Researcher: How does a binder hold on to a surface where greasy side chains lie among charged ones? That is the problem at this site on a type II toxin-antitoxin system RelE/ParE family toxin from Sphingomonas.

The target sequence is: MRAELSAAALRDLEAIERYWVPRDPDLYRDLTRALENTFEFLLDRPSAGSIVEKSSVRKWRIGRTPFLLFYRTKPDLLFVTRIRHQHQNWRRHN

The starting nanobody is: QVQLQESGGGLVQAGDSLRLSCAASGRTSSIKFMGWFRQAPGKEREFVAASSTVEAYGDSVKGRFTISRNNAKNTVYLQMNSLKPEDTAVYYCVAGPSGFFGGFLRAEGYDYWGQGTQVTVSS

In silico complex, binder last:
Amino acid sequence: MRAELSAAALRDLEAIERYWVPRDPDLYRDLTRALENTFEFLLDRPSAGSIVEKSSVRKWRIGRTPFLLFYRTKPDLLFVTRIRHQHQNWRRHN
Amino acid sequence: QVQLQESGGGLVQAGDSLRLSCAASGRTSSIKFMGWFRQAPGKEREFVAASSTVEAYGDSVKGRFTISRNNAKNTVYLQMNSLKPEDTAVYYCVAGPSGFFGGFLRAEGYDYWGQGTQVTVSS
């Protein structure tokens, strides 16, 4: 199984870096390390994330950080749709 | 120290395919990320694709380009399909021990750069 970041998830990471590196570089470093561990785990256990209300999207907290990984699973693919801070309004239309 | 050597560039017609290769040599045991940037004349460097535990693609190439990696050979490949004149650029191989999640969209996130290989797509 392989993982792929969507364009939106890549932009989420860029925005997180731009906002947090000047403000809390240790938080950003913790996020990047935790992301590596999160992918190693989820590629083994792609169904571990909680299903977001009546959708095909799963969510998973990224280590001990305040960030959530949103993803879908397909045969041989874990597709990351968003990476959001837990206090962001990630359920915009819910 | 790590050295990166690109190959596979050239002149092709719109709609054609090319496959770029990049081999890393030297102290390669610490490389976690390999990928590609490109620079068209008069433009800034643009992220094309990166590979590690996860893959990512720039918006302008998604669906047309595929990155793959052979870790045993310390080699990354870029399969470029359905080439357009807009794809004309110098393509740079990049690698680094860190920065995948923190900087792979930014050139500063990669410690090592190749010399580049020219890809020219005529209409």

Modeller: It has to cover leucines and aromatic rings while leaving the nearby glutamates with water or a polar partner. At the start, the binder's CDR2 pairs its backbone with target strand residues A3 and L5, while CDR3 lies against helical residues from L10 to F39. Numbering is sequential along each chain, with no antibody scheme. All structures and outcomes here are computed predictions, and real binding may differ.

Researcher: In CDR3, binder L105 rests against target L10 and E14. What does L105→R do?

Modeller: It is expected to help, and this mutant becomes the working design. R105 forms a salt bridge with target E14, although binder A56 loses touch with target L5 and binder D59 loses its salt bridge to target R11. A positive group probably suits the glutamate better than a hydrocarbon does.

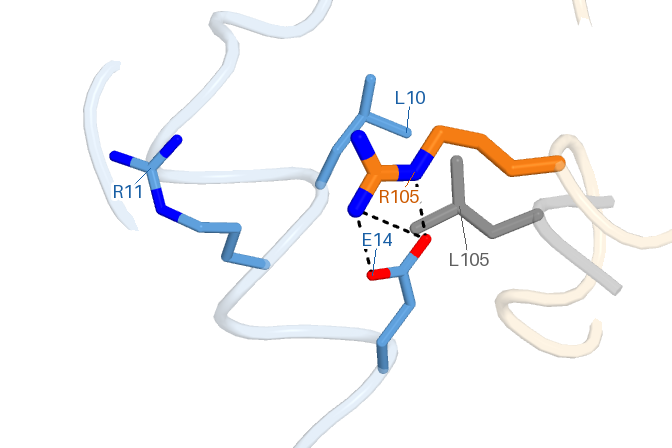
L105→R beside target L10, R11 and E14, with the old side chain gray, the new one orange and target residues blue. Only one of the repeated predictions is pictured each time, with dashes for its possible hydrogen bonds; the discussion ignores those that don't recur across predictions.

Researcher: Next door, binder F104 lies against target L5 and L10. What about F104→V?

Modeller: This mutation is expected to help, so it joins R105 in the working design. V104 only grazes target L10, and less contact does not itself explain the gain. Possibly the aromatic ring is awkward to fit where strand and helix meet.

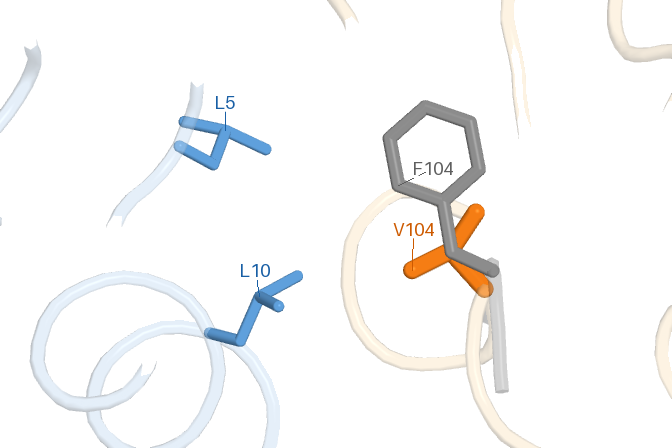
F104→V with target L5 and L10.

Researcher: Binder R105 now leans on target L10 as well as pairing with E14. How does R105→I fare?

Modeller: It is expected to hurt badly, and R105 stays. Isoleucine touches target L10 and E14 but cannot form the salt bridge. The loop also rearranges, with binder F100 taking over target E36 and F39 from binder F101. Since arginine outperforms both leucine and isoleucine, its charge is the likely advantage.

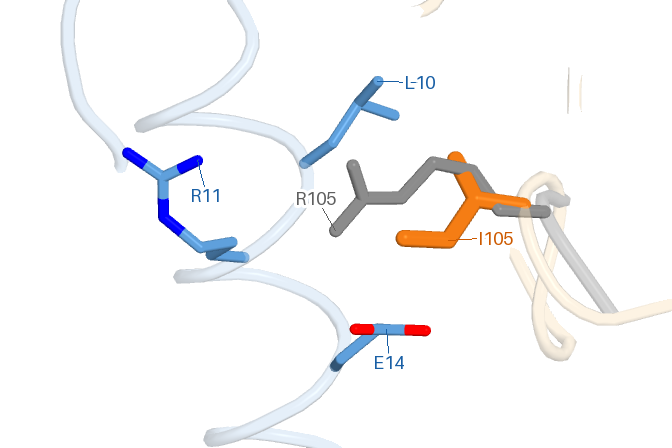
R105→I with target L10, R11 and E14.

Researcher: In CDR2, binder E55 makes backbone hydrogen bonds to target A3 and L5, and a salt bridge to R2, but sits near the like-charged E4. What happens with E55→K?

Modeller: Reversing the charge is expected to hurt, so E55 remains. The backbone bonds survive, but K55 now lies against target R2. Replacing attraction with repulsion there is the probable cost.

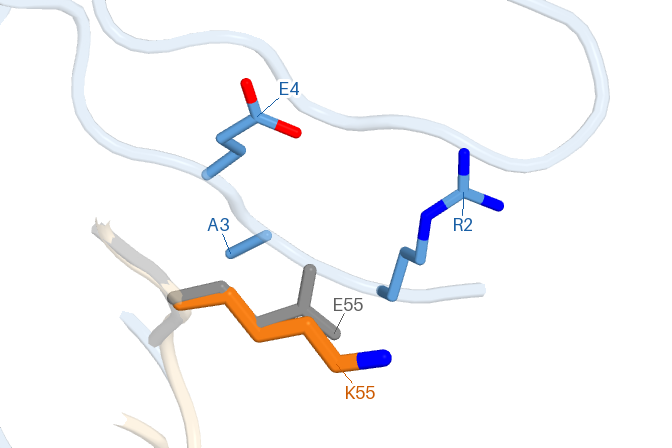
E55→K with target R2, A3 and E4.

Researcher: Binder G99, in CDR3, just brushes target Y28, T32 and E36. And G99→L?

Modeller: That is expected to hurt, and the glycine is kept. L99 finds no lasting contact with the target. Binder F100 moves onto target L13 and T32, while binder F101 loses L13, L35 and E36. The damage seems indirect, arising from a shift in the loop.

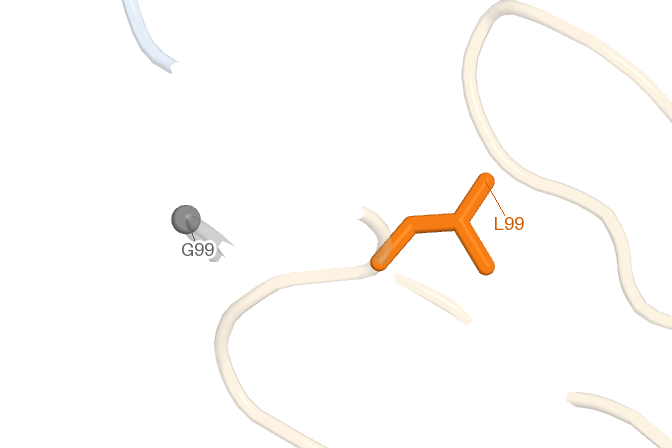
G99→L, with the old binder laid onto the new pose and no target residue close enough to draw.

Researcher: Binder F100 makes only glancing contact with target Y28 in the working design. What comes of F100→N?

Modeller: The mutation is expected to help and is carried forward with V104 and R105. N100 hydrogen-bonds to target E17 and Y28. A small amide can both donate and accept hydrogen bonds, which probably suits this polar spot better than a ring with little to rest on.

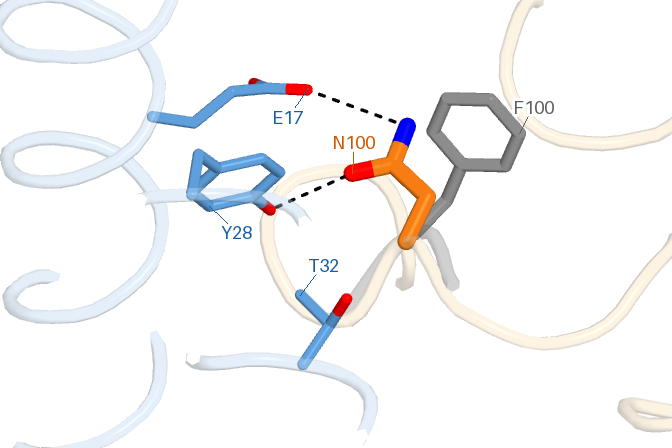
F100→N with target E17, Y28 and T32.

Researcher: Binder G102 hydrogen-bonds through its backbone to target Y28. What is predicted for G102→M?

Modeller: It is expected to hurt, so G102 stays. Methionine reaches target L13, E17, Y28 and L31, but the backbone bond disappears, and binder F101 loses L13 and T32. The added side chain appears to make its contacts at its neighbour's expense.

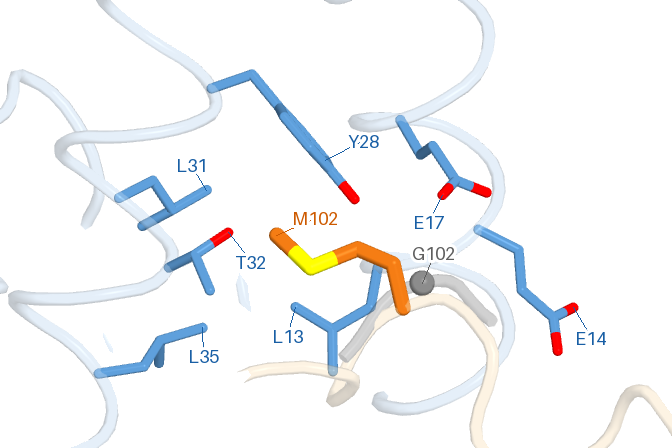
G102→M with nearby target residues including L13, E17, Y28 and L31.

Researcher: Binder V104 now sits against target L10. Does V104→L change anything?

Modeller: Little difference is expected, and valine is retained. Leucine lightly touches target L5 and L10. Either aliphatic side chain seems acceptable, so the earlier gain may owe more to removing phenylalanine than to valine's exact shape.

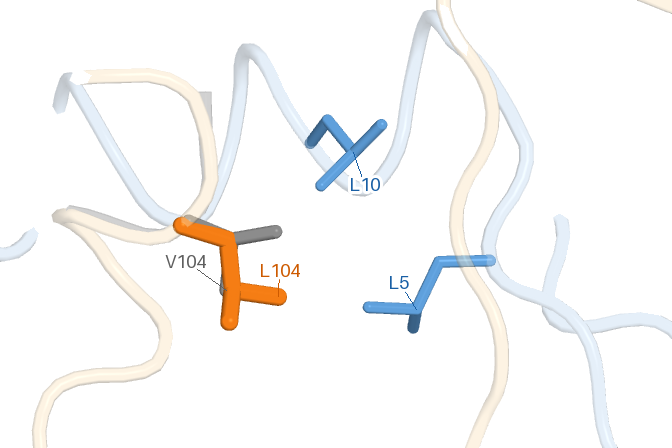
V104→L with target L5 and L10.

Researcher: In CDR2, binder T53 skims target A3, E36, F39, E40 and L43. What about T53→I?

Modeller: This mutant is expected to do about as well as the working design, which keeps T53. Isoleucine settles against target F39, E40 and L43, while binder V54 loses contact with target E4. The gain and loss may offset each other.

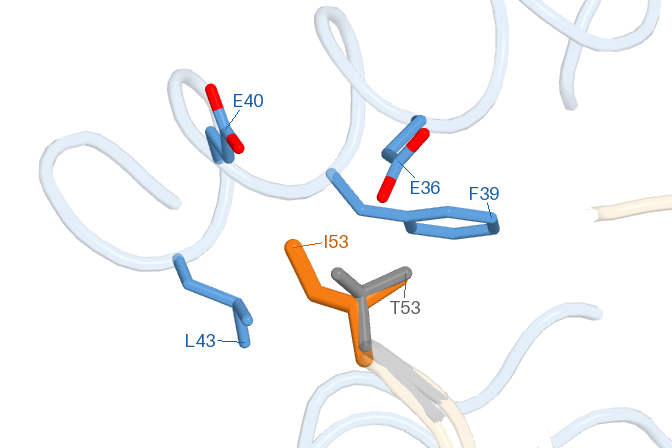
T53→I with target E36, F39, E40 and L43.

Researcher: Binder G99 now has faint contact with target T32 and E36. How does G99→Y turn out?

Modeller: It is expected neither to help nor to hurt, so G99 remains. Tyrosine makes a backbone hydrogen bond with target T32, and both touches and hydrogen-bonds to E36, which binder F101 gives up. That looks like an even trade. It also suggests that bulk alone does not explain the leucine result, though that mutant still had F100 alongside.

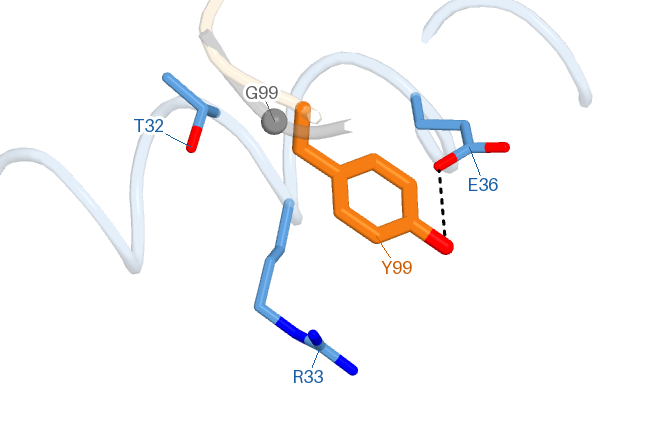
G99→Y with target T32, R33 and E36.

Researcher: Binder F101 nestles among target L13, T32, L35, E36 and F39. What does F101→N do?

Modeller: It is expected to hurt severely, and F101 is kept. The mutant cannot be placed on the target with confidence, so there are no new contacts to describe. A small polar amide presumably cannot replace a ring covering this largely hydrophobic patch.

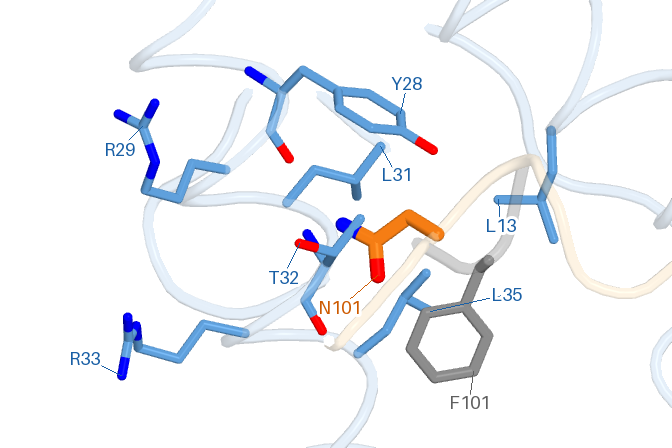
F101→N laid onto the earlier design's pose, with target residues including L13, Y28, T32 and L35.

Researcher: In CDR3, binder R106 forms a salt bridge with target E17. What follows from R106→A?

Modeller: No real change is expected, and the working design keeps R106. Alanine has no persistent target contact, and the bridge between binder framework residue K62 and target E4 goes too. These pairs seem dispensable, perhaps because water competes well for their charges.

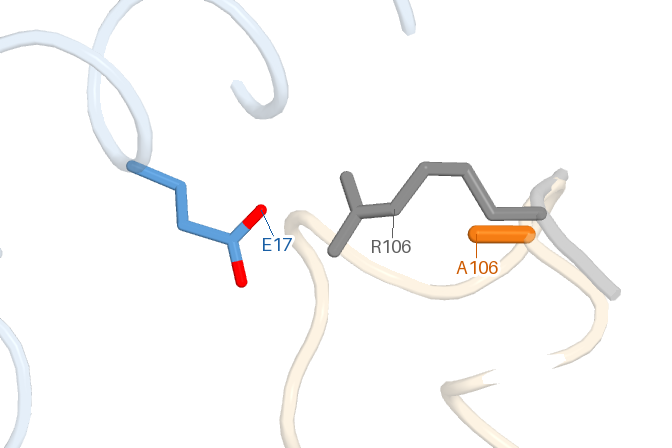
R106→A with target E17.

Researcher: Binder Y57, in CDR2, lies against target E4. And Y57→F?

Modeller: The expected effect is neutral, so Y57 stays. Phenylalanine keeps the contact with target E4, although binder K62 loses its bridge to that residue. The ring apparently does the job without the hydroxyl.

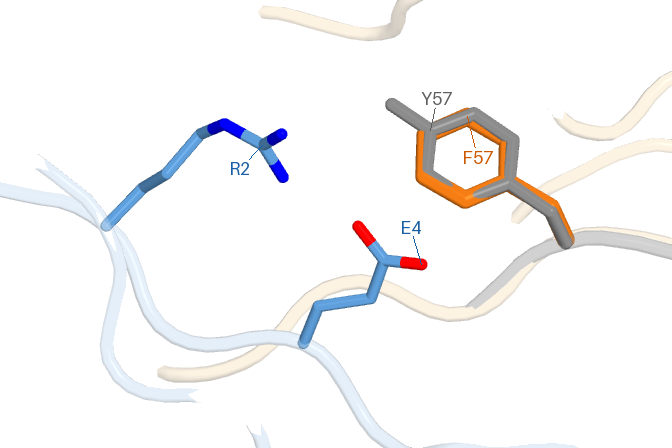
Y57→F with target R2 and E4.

Researcher: Binder E55 still pairs with target R2, sits near E4 and bonds to the backbone of A3 and L5. What about E55→V?

Modeller: It is expected to come out about level and is not adopted. Valine keeps the backbone bonds and rests on target E4, shedding both the salt bridge and the like-charge contact. Taken with the lysine mutant, this suggests that a negative charge is optional here, whereas a positive one is unwelcome.

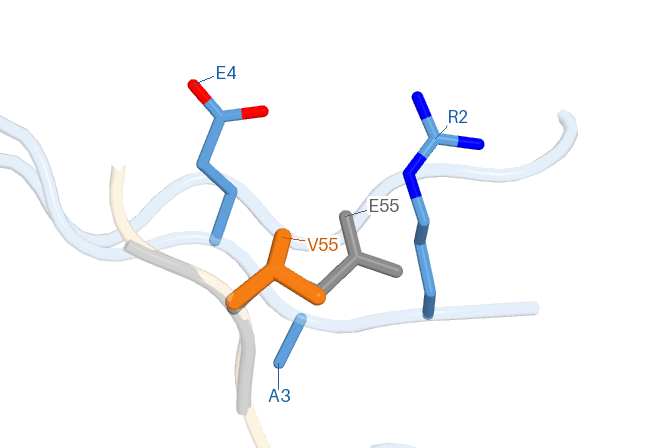
E55→V with target R2, A3 and E4.

Researcher: Returning to binder F101 and its contacts with target L13, T32, L35, E36 and F39, how does F101→D fare?

Modeller: Aspartate is expected to hurt greatly, so phenylalanine remains. No reliable bound arrangement emerges. As with asparagine, losing the large nonpolar surface is the likely cause, and a negative charge near target E36 could add to the penalty.

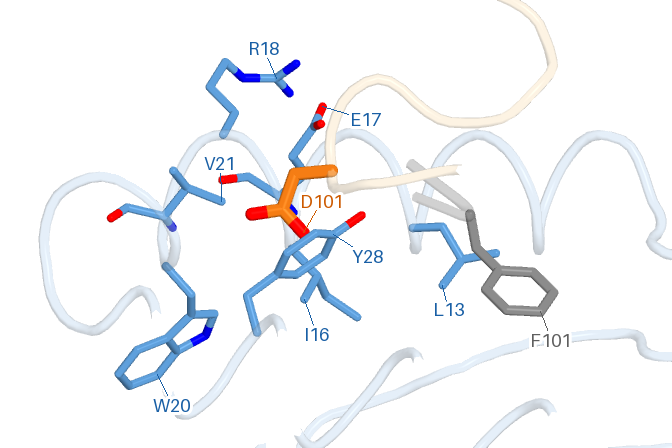
F101→D laid onto the earlier design's pose, with target residues including L13, E17 and Y28.

Researcher: And F101→Y, with that same patch beneath the binder's ring?

Modeller: It is expected to make little difference, and F101 is retained. Tyrosine still covers target L13, T32, L35 and F39, and it hydrogen-bonds to E36. Preserving the aromatic ring seems to be what matters, with no clear gain from the extra bond.

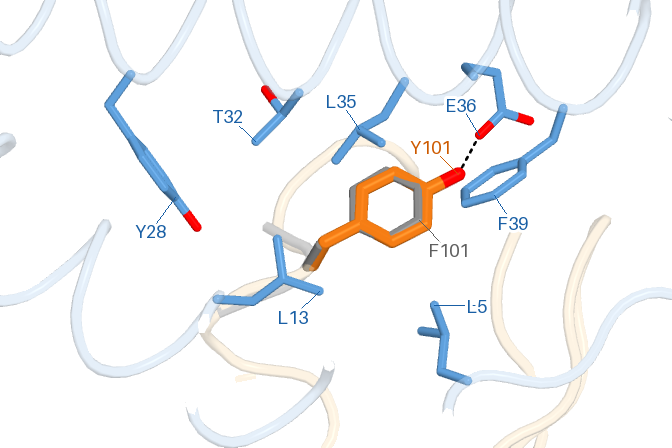
F101→Y with target residues including L13, T32, L35, E36 and F39.

Researcher: Binder G103 scarcely reaches target E17. What happens with G103→L?

Modeller: The mutant is expected to match the working design, which keeps G103. Leucine also only grazes target E17, and binder R106 loses its salt bridge there. That fits the earlier sign that this bridge contributes little.

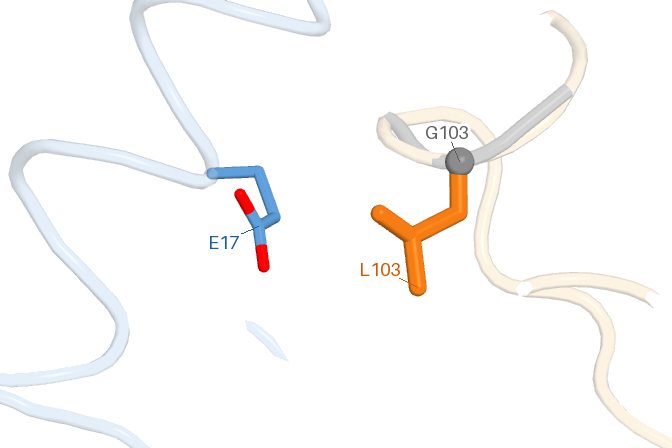
G103→L with target E17.

Researcher: Binder G102 has its backbone bond to target Y28. What does G102→T do?

Modeller: It is expected to hurt, and glycine stays. Threonine touches target L13, E17 and Y28 and hydrogen-bonds to E17 and Y28. Yet the original backbone bond is gone, and binder F101 again loses target L13. With both methionine and threonine faring worse, the loop probably needs glycine's small size or backbone freedom here.

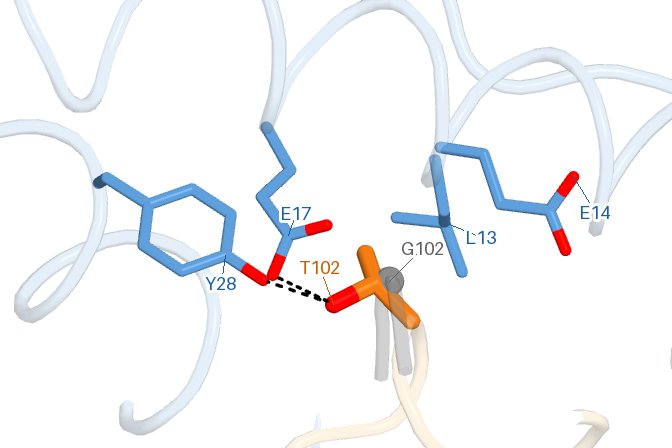
G102→T with target L13, E14, E17 and Y28.

Researcher: Which design is best overall?

Modeller: The one carrying F100→N, F104→V and L105→R. It is predicted to be far better than the starting nanobody, and its interface is modelled with confidence.

Its sequence is: QVQLQESGGGLVQAGDSLRLSCAASGRTSSIKFMGWFRQAPGKEREFVAASSTVEAYGDSVKGRFTISRNNAKNTVYLQMNSLKPEDTAVYYCVAGPSGNFGGVRRAEGYDYWGQGTQVTVSS

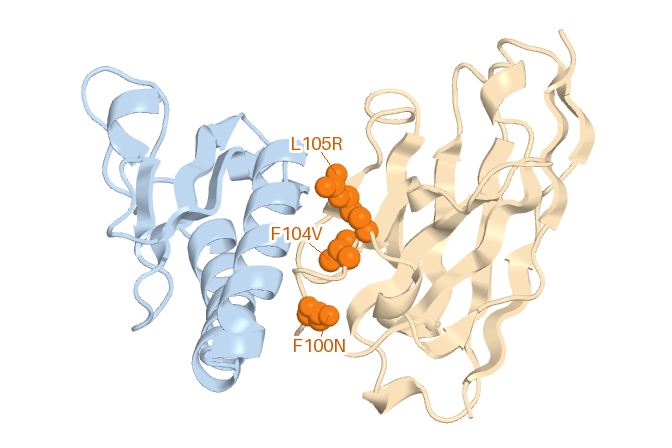
The whole final complex, with the target pale blue, the binder pale orange and side chains that differ from the start as orange spheres.

Researcher: So what does this target want from a binder?

Modeller: The predictions favor an aromatic ring at binder position 101, either phenylalanine or tyrosine, over target L13, T32, L35 and F39. Around it, they favor asparagine at 100 to hydrogen-bond with target E17 and Y28, glycine at 102, an aliphatic residue at 104 beside target L10, and arginine at 105 to pair with target E14. In CDR2, binder V54 covers the target's strand and F39, while position 55 holds that strand through its backbone and accepts glutamate or valine.

They disfavor small polar or acidic residues at binder position 101, a purely aliphatic side chain at 105, lysine at 55, leucine at 99 and added side chains at 102. Extra contact from binder positions 53 or 99 brings no predicted gain, and new contacts in CDR3 tend to be a poor trade when they draw binder F101 away from its hydrophobic patch.